# Designing a minibinder for a Kocuria lipocalin-like domain-containing protein

Target sequence: MAISGTWVLHYSWGCTGNYGRTSFDFRAEGTFSGGGFSGSWRQLDGTLLLRFADGPAQYGGTVTGRVGTGAMSTFDGSLNGCWYLIEQGAAGSAEPSDRGADQPADVAGRRAEPGEAAPAELDAAGNRI

Starting binder: DMDEEDVEMIRSQIKILRNQLKYKRELVENPEAEEEQKEMARAIIVHFSKILKKFEELLRKHEQ

Modelled complex:
Amino acid sequence: MAISGTWVLHYSWGCTGNYGRTSFDFRAEGTFSGGGFSGSWRQLDGTLLLRFADGPAQYGGTVTGRVGTGAMSTFDGSLNGCWYLIEQGAAGSAEPSDRGADQPADVAGRRAEPGEAAPAELDAAGNRI
Amino acid sequence: DMDEEDVEMIRSQIKILRNQLKYKRELVENPEAEEEQKEMARAIIVHFSKILKKFEELLRKHEQ
């Protein structure tokens, strides 16, 4: 089934375990928007690819049920990160968690690596804040 | 099925995953690295390896 509706993106540049959050509305024509961002998505055999209209970040990963997970990088490959998506329920909002309980089991609790410590603060699209 | 933009994005994702996996594997083998960091890197290696295989399969099917 194609991704649709409201999902909460959690993103951690450097895979530090410090996750930013933003909500996206995924639309049937292959677009998404939310949190001041917009872009396009492609879903191929359980993989998900995201591109932003106004940013260098390229997201890629998998979606199973109500959860997606994966990696991202900037155009030049110089900055890398980890992300997960959780589908927001019809009756509720995403829980405000930057820790394990709402994270996918496969990516929960990930911690920063020394070589990837905060060279820059970046938003979901890979632009400096 | 996949257009040229899809293929380029998939190739970029394969490169991203391979680079991150290389770094994580080097970290696991570094005796000076903290054990907590090695444990996290091992989990990432397992997880990203699965994702990489999915993208590699997509690219292989397209090239058939």

All structures and outcomes here are computed, not measured in experiments.

## Step 1

In the starting binder, our first baseline, Ile51 rests on target Gly61 and Thr62, while Leu17 and Leu27 only graze the target. L17I, L27M and I51L would impair predicted recognition. True?

Prediction: True, so the baseline stays. Binder Met27 settles against target Glu113, but Leu51 loses target Thr62, so side-chain shape may matter.

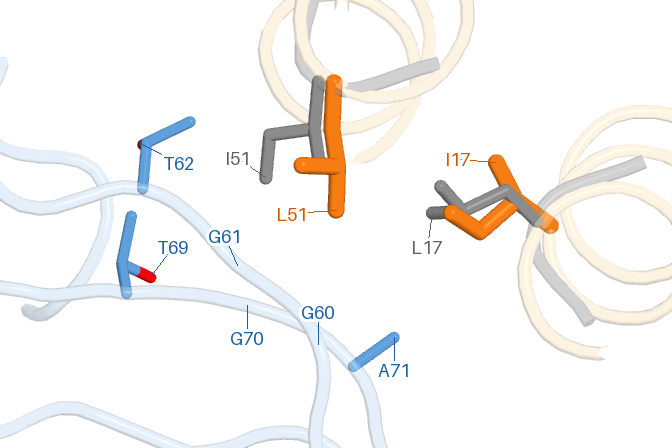
I51L and L17I near target Gly61, Thr62 and Ala71, with old side chains gray, new ones orange and target residues blue. In every panel, a dashed line is a polar contact in that particular model; the text goes by what most predictions agree on, which may be fewer bonds.

## Step 2

Binder Ile16 touches target Ser73, Leu17 grazes Ala71, and Phe48 covers Gly70, Ala71 and Cys82. Do I16F, L17A and F48M strengthen modelled binding?

Prediction: No, it gets far weaker. No reliable pose emerges, so contacts cannot explain why.

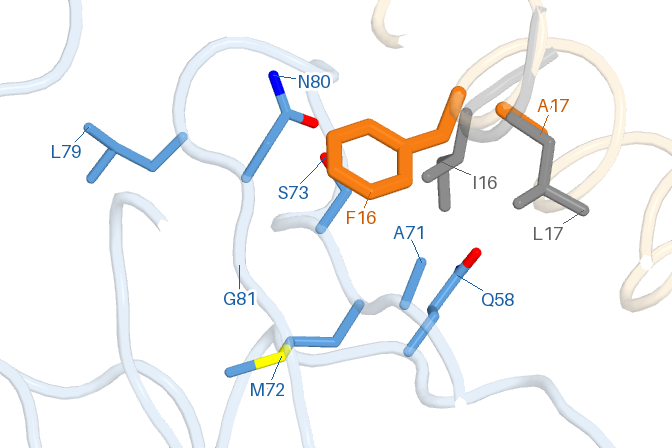
I16F and L17A, overlaid on the baseline pose, near target Ala71 and Ser73.

## Step 3

Binder Ile16 lies against target Ser73, and Ile44 brushes Glu113. What's the likely effect of I16E and I44P?

Prediction: Likely a large loss in binding. Glu16 reaches target Ser73 and Asn80, but Pro44 has no steady partner. Proline lacks a backbone hydrogen-bond donor and may distort the binder's second helix.

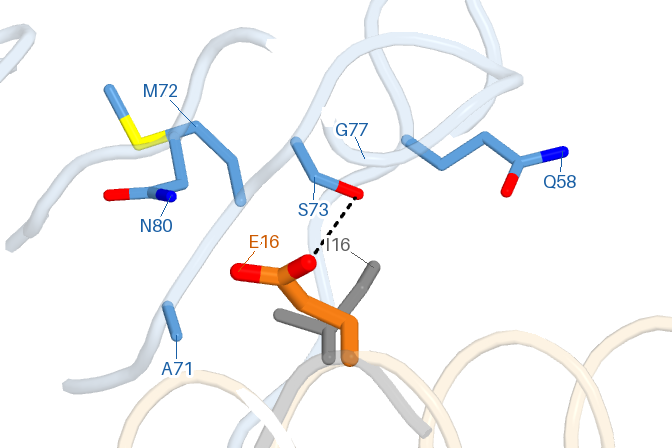
I16E near target Ser73 and Asn80.

## Step 4

Binder His47 hydrogen-bonds to target Thr69, and Phe55 spans Thr47, Leu49, Gly60 and Gly61. Are H47S and F55R a gain-of-affinity pair?

Prediction: No, expected affinity falls sharply, with no dependable pose. Charged arginine may suit this uncharged patch poorly.

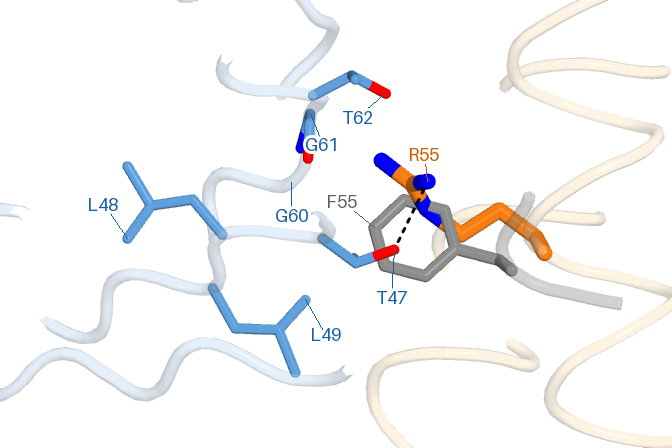
F55R near target Thr47, Leu49 and Gly60.

## Step 5

Binder Lys24 forms salt bridges with target Glu113 and Glu116, while the binder's Ala41 and Ala43 lack steady partners. K24E, A41N and A43D would impair predicted recognition. True?

Prediction: True. Glu24 pairs with target Arg110 instead, and Asp43 meets target Ala108, perhaps too little to replace the lost bridges.

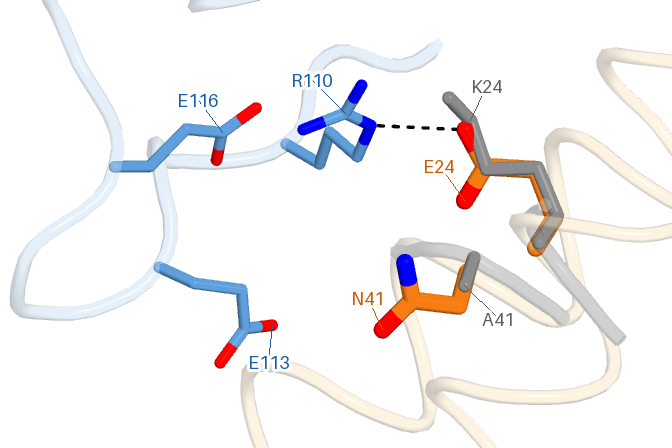
K24E and A41N near target Arg110, Glu113 and Glu116.

## Step 6

Binder Gln20 touches target Asn80, Ala43 is free, and Phe48 covers the Ala71 patch. Do Q20T, A43D and F48W strengthen modelled binding?

Prediction: No, it weakens greatly. Thr20 loses target Asn80, and Trp48 loses target Gly70. Threonine may be too short, or tryptophan too bulky.

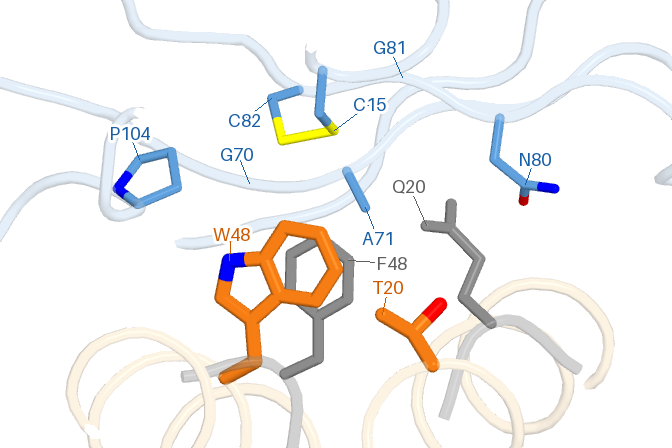
F48W and Q20T near target Ala71, Asn80 and Cys82.

## Step 7

Binder Met40 leans on target Arg110 and Arg111, while Leu17 and Leu27 skim the target. What's the likely effect of L17T, L27P and M40I?

Prediction: Likely much weaker binding. The binder shifts, and its Phe48 leaves target Ala71 and Cys82, possibly because proline disturbs the first helix.

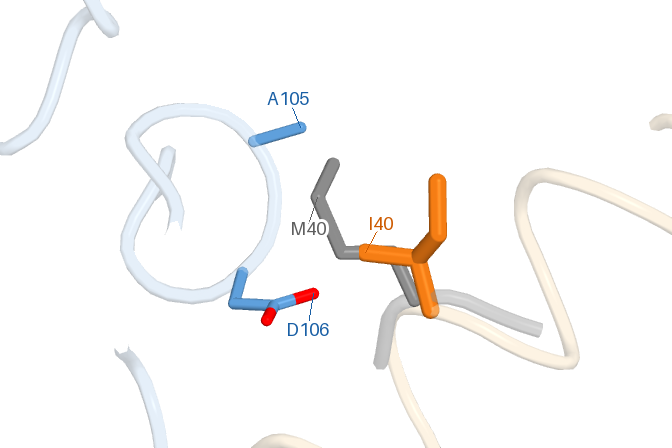
M40I near target Ala105 and Asp106, with the old binder overlaid on the new pose.

## Step 8

Binder Ile16, Lys24 and Lys54 meet target Ser73, Glu113 and Thr62, respectively. Do I16W, K24N and K54L bring a gain in affinity?

Prediction: No, computed affinity drops steeply. Without a trustworthy pose, the cause stays open.

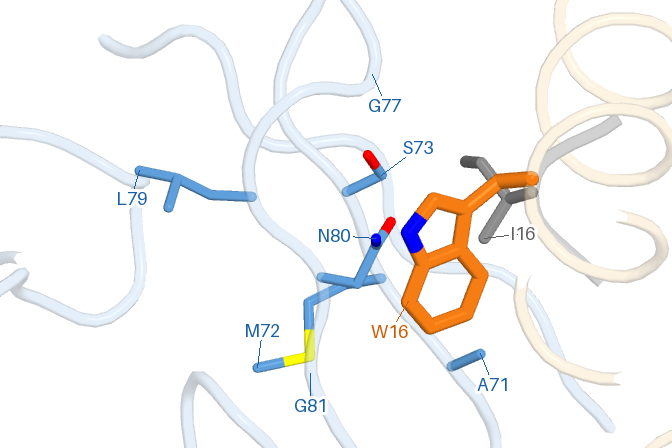
I16W, overlaid on the baseline pose, near target Met72 and Ser73.

## Step 9

Binder Ser12 hydrogen-bonds to target Gln58, Glu36 grazes Arg111, and Leu58 touches Leu44, Asp45 and Thr47. S12F, E36A and L58M would impair predicted recognition. True?

Prediction: Not true; it improves, and this becomes the baseline. Phe12 spreads over target Gln58, Ser73 and Phe75, while binder Met58 keeps leucine's partners and Ala36 is free. The ring's broader packing plausibly helps, though it is not tested alone.

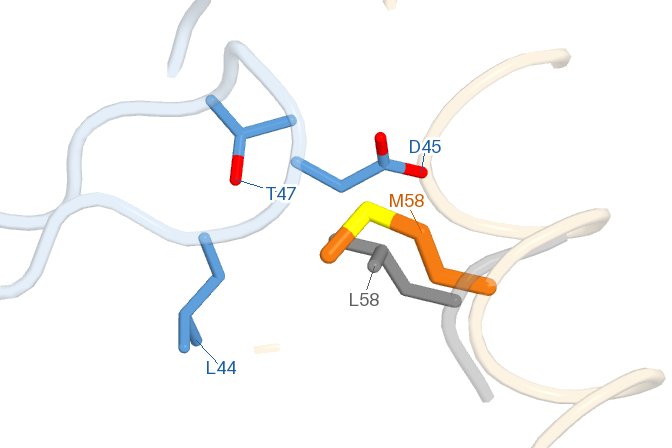
L58M near target Leu44, Asp45 and Thr47.

## Step 10

Binder Ile44 now touches target Cys15 and Cys82, Phe48 covers the Ala71 patch, and Leu17 grazes it. Do L17V, I44L and F48D strengthen modelled binding?

Prediction: No, it gets far weaker. None of the new residues holds a steady contact. Burying aspartate's charge on this nonpolar patch is probably costly.

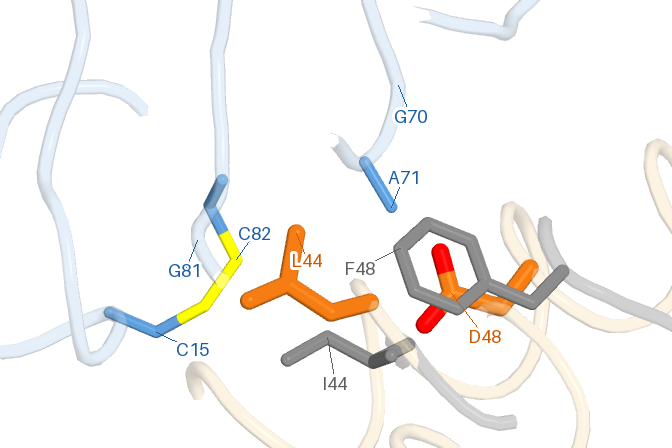
I44L and F48D near target Cys15, Ala71 and Cys82.

## Step 11

Binder Phe48 sits on target Gly70, Ala71 and Cys82, and Met58 on Leu44, Asp45 and Thr47. What's the likely effect of F48Y and M58Y?

Prediction: Likely a large loss in binding. Tyr48 hydrogen-bonds to the target's Gly81 backbone but leaves Gly70 and Cys82, while Tyr58 loses Thr47. The new bond apparently cannot repay the lost packing.

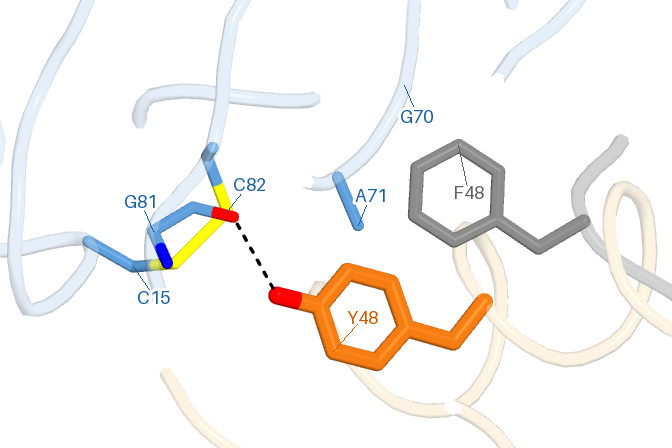
F48Y near target Ala71, Gly81 and Cys82.

## Step 12

Binder Asp6 forms a salt bridge with target Arg42, and Phe55 spans the Leu49 patch. Are D6I and F55L a gain-of-affinity pair?

Prediction: No, they reduce expected affinity. The binder shifts, its Asp3 and Glu5 pairing with Arg42 instead. Leu55 retains only target Thr47, suggesting that leucine cannot match the ring's reach.

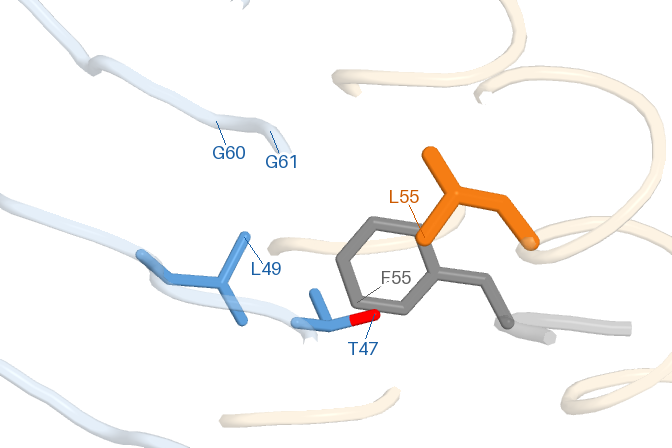
F55L near target Thr47, Leu49, Gly60 and Gly61.

## Step 13

Binder Ile16 touches target Met72 and Ser73, Leu17 brushes Ala71, and Phe55 covers the Leu49 patch. I16V, L17K and F55L would impair predicted recognition. True?

Prediction: True, and severely. No credible pose remains; shrinking two packing side chains while adding a charge may be responsible.

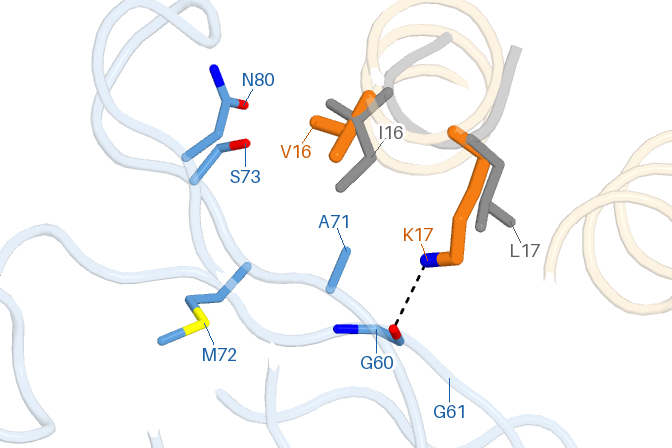
I16V and L17K near target Ala71, Met72 and Ser73.

## Step 14

Binder Glu5 and Lys54 form salt bridges with target Arg51 and Asp45, respectively, and Phe55 covers its patch. Do E5R, K54R and F55M strengthen modelled binding?

Prediction: No, it gets weaker. Both bridges vanish, Arg5 faces the positive Arg51, and Met55 keeps only target Gly60. Repulsion and reduced packing could both contribute.

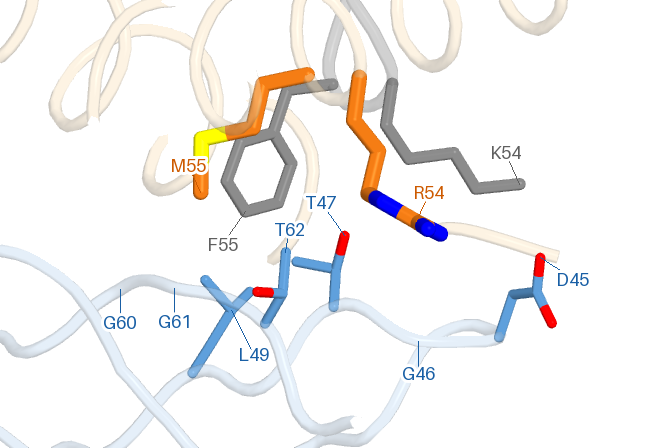
F55M and K54R near target Asp45, Gly60 and Thr62.

## Step 15

Binder Phe12, Phe48 and Phe55 cover patches around target Phe75, Ala71 and Leu49, respectively. What's the likely effect of F12E, F48N and F55L?

Prediction: Likely far weaker binding, with no reliable pose. Removing these rings probably strips away much of the nonpolar interface.

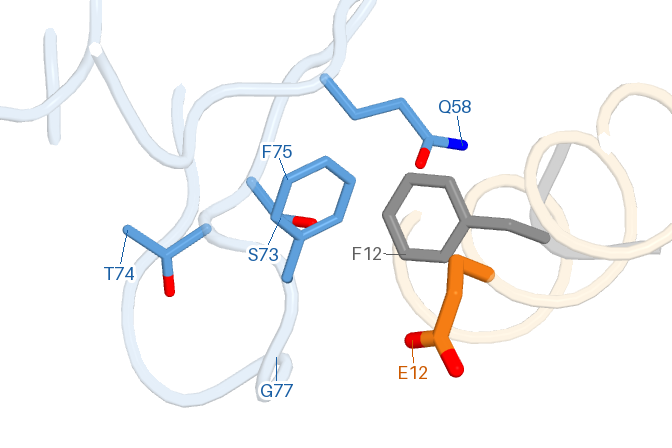
F12E near target Gln58, Ser73 and Phe75.

## Step 16

Binder Gln13 and Gln20 hydrogen-bond to the target backbone at Gly60 and Gly81, while binder Gln37 has no steady partner. Do Q13F, Q20M and Q37R bring a gain in affinity?

Prediction: Yes, computed affinity improves, and all three enter the baseline. In a shifted pose, Phe13 covers target Gln58, Tyr59, Gly60, Ala71 and Met72, and Met20 meets target Ala71 and Asn80. This packing seems to outweigh the lost hydrogen bonds and Arg37's closeness to target Arg111.

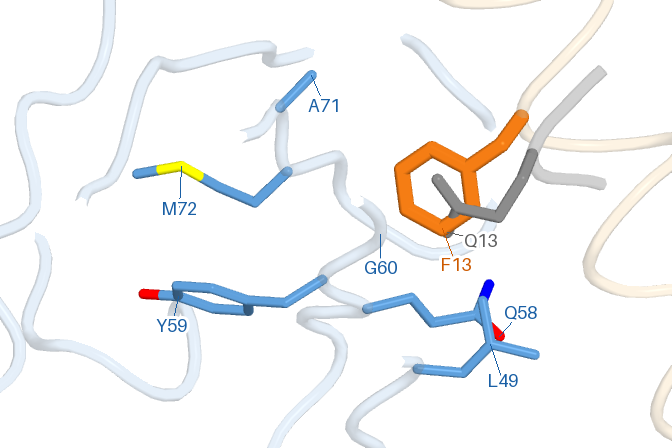
Q13F near target Gln58, Tyr59, Gly60 and Met72.

## Step 17

In this baseline, neither Asn19 nor Lys24 steadily contacts the target. N19K and K24F would impair predicted recognition. True?

Prediction: Not true; it improves, and both changes are kept. Lys19 hydrogen-bonds to target Asn80 and the Gly77 backbone. Phe24 rests on target Cys15, whose backbone now bonds to binder Arg37. Lysine's reach, the ring's surface or both may help.

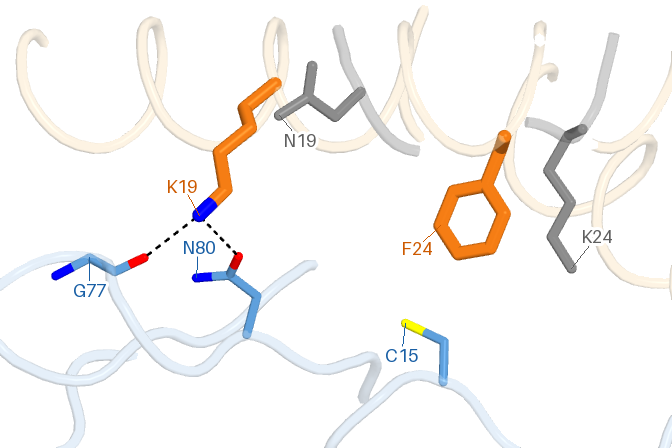
N19K and K24F near target Cys15, Gly77 and Asn80.

## Step 18

Binder Phe13 spans the target strands around Gly60 and Ala71, Arg37 bonds to target Cys15, and Lys50 is free. Do F13L, R37L and K50G strengthen modelled binding?

Prediction: No, it stays about the same, and the baseline stands. Leu13 and Leu37 only skim the target, but gains elsewhere, including a salt bridge from binder Asp6 to target Arg51, may compensate.

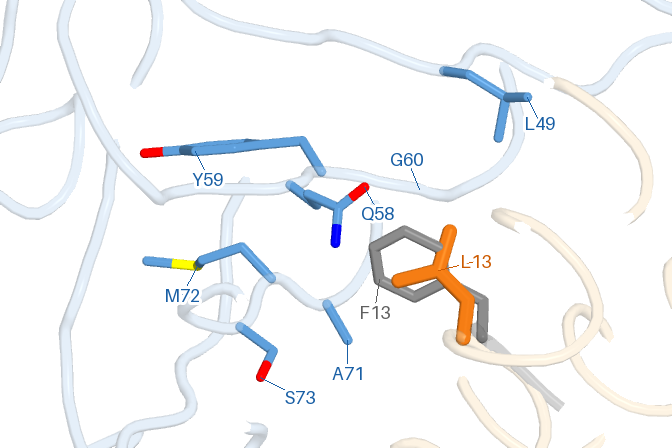
F13L near target Leu49, Gln58, Tyr59 and Gly60.

## What this target wants

The best design carries S12F, Q13F, N19K, Q20M, K24F, E36A, Q37R and L58M, and is predicted to bind far better than the start.

Final binder: DMDEEDVEMIRFFIKILRKMLKYFRELVENPEAEEARKEMARAIIVHFSKILKKFEEMLRKHEQ

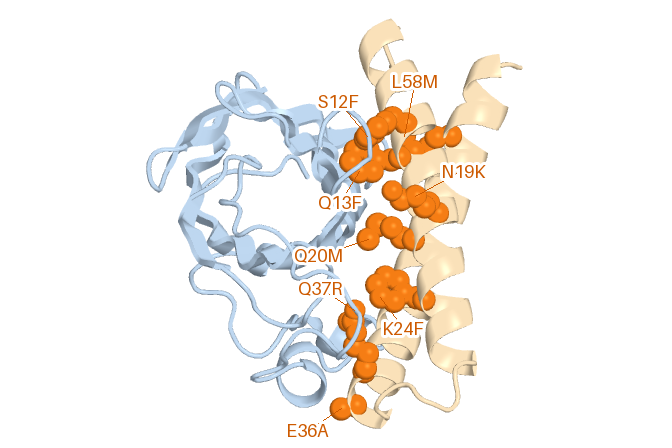
The final complex, with the target pale blue, the binder pale orange and changed side chains as orange spheres.

The predictions favor phenylalanine at binder positions 48 and 55, over target strands where glycines probably leave room for flat rings. Every replacement there fares worse, though always alongside other changes. They also favor nonpolar packing from binder Phe12, Ile16, Met20, Phe24, Ile44 and Met58. Binder Phe13 packs broadly but appears replaceable by leucine in one combination.

Around this core, the favored design pairs binder Glu5, Asp6 and Lys54 with target Arg51, Arg42 and Asp45, while the binder's long Lys19 and Arg37 donate hydrogen bonds to target loops.

The predictions argue against helical prolines, charges at binder positions 16, 48 or 55, larger rings at 48, and reversing the charge of a salt-bridged residue.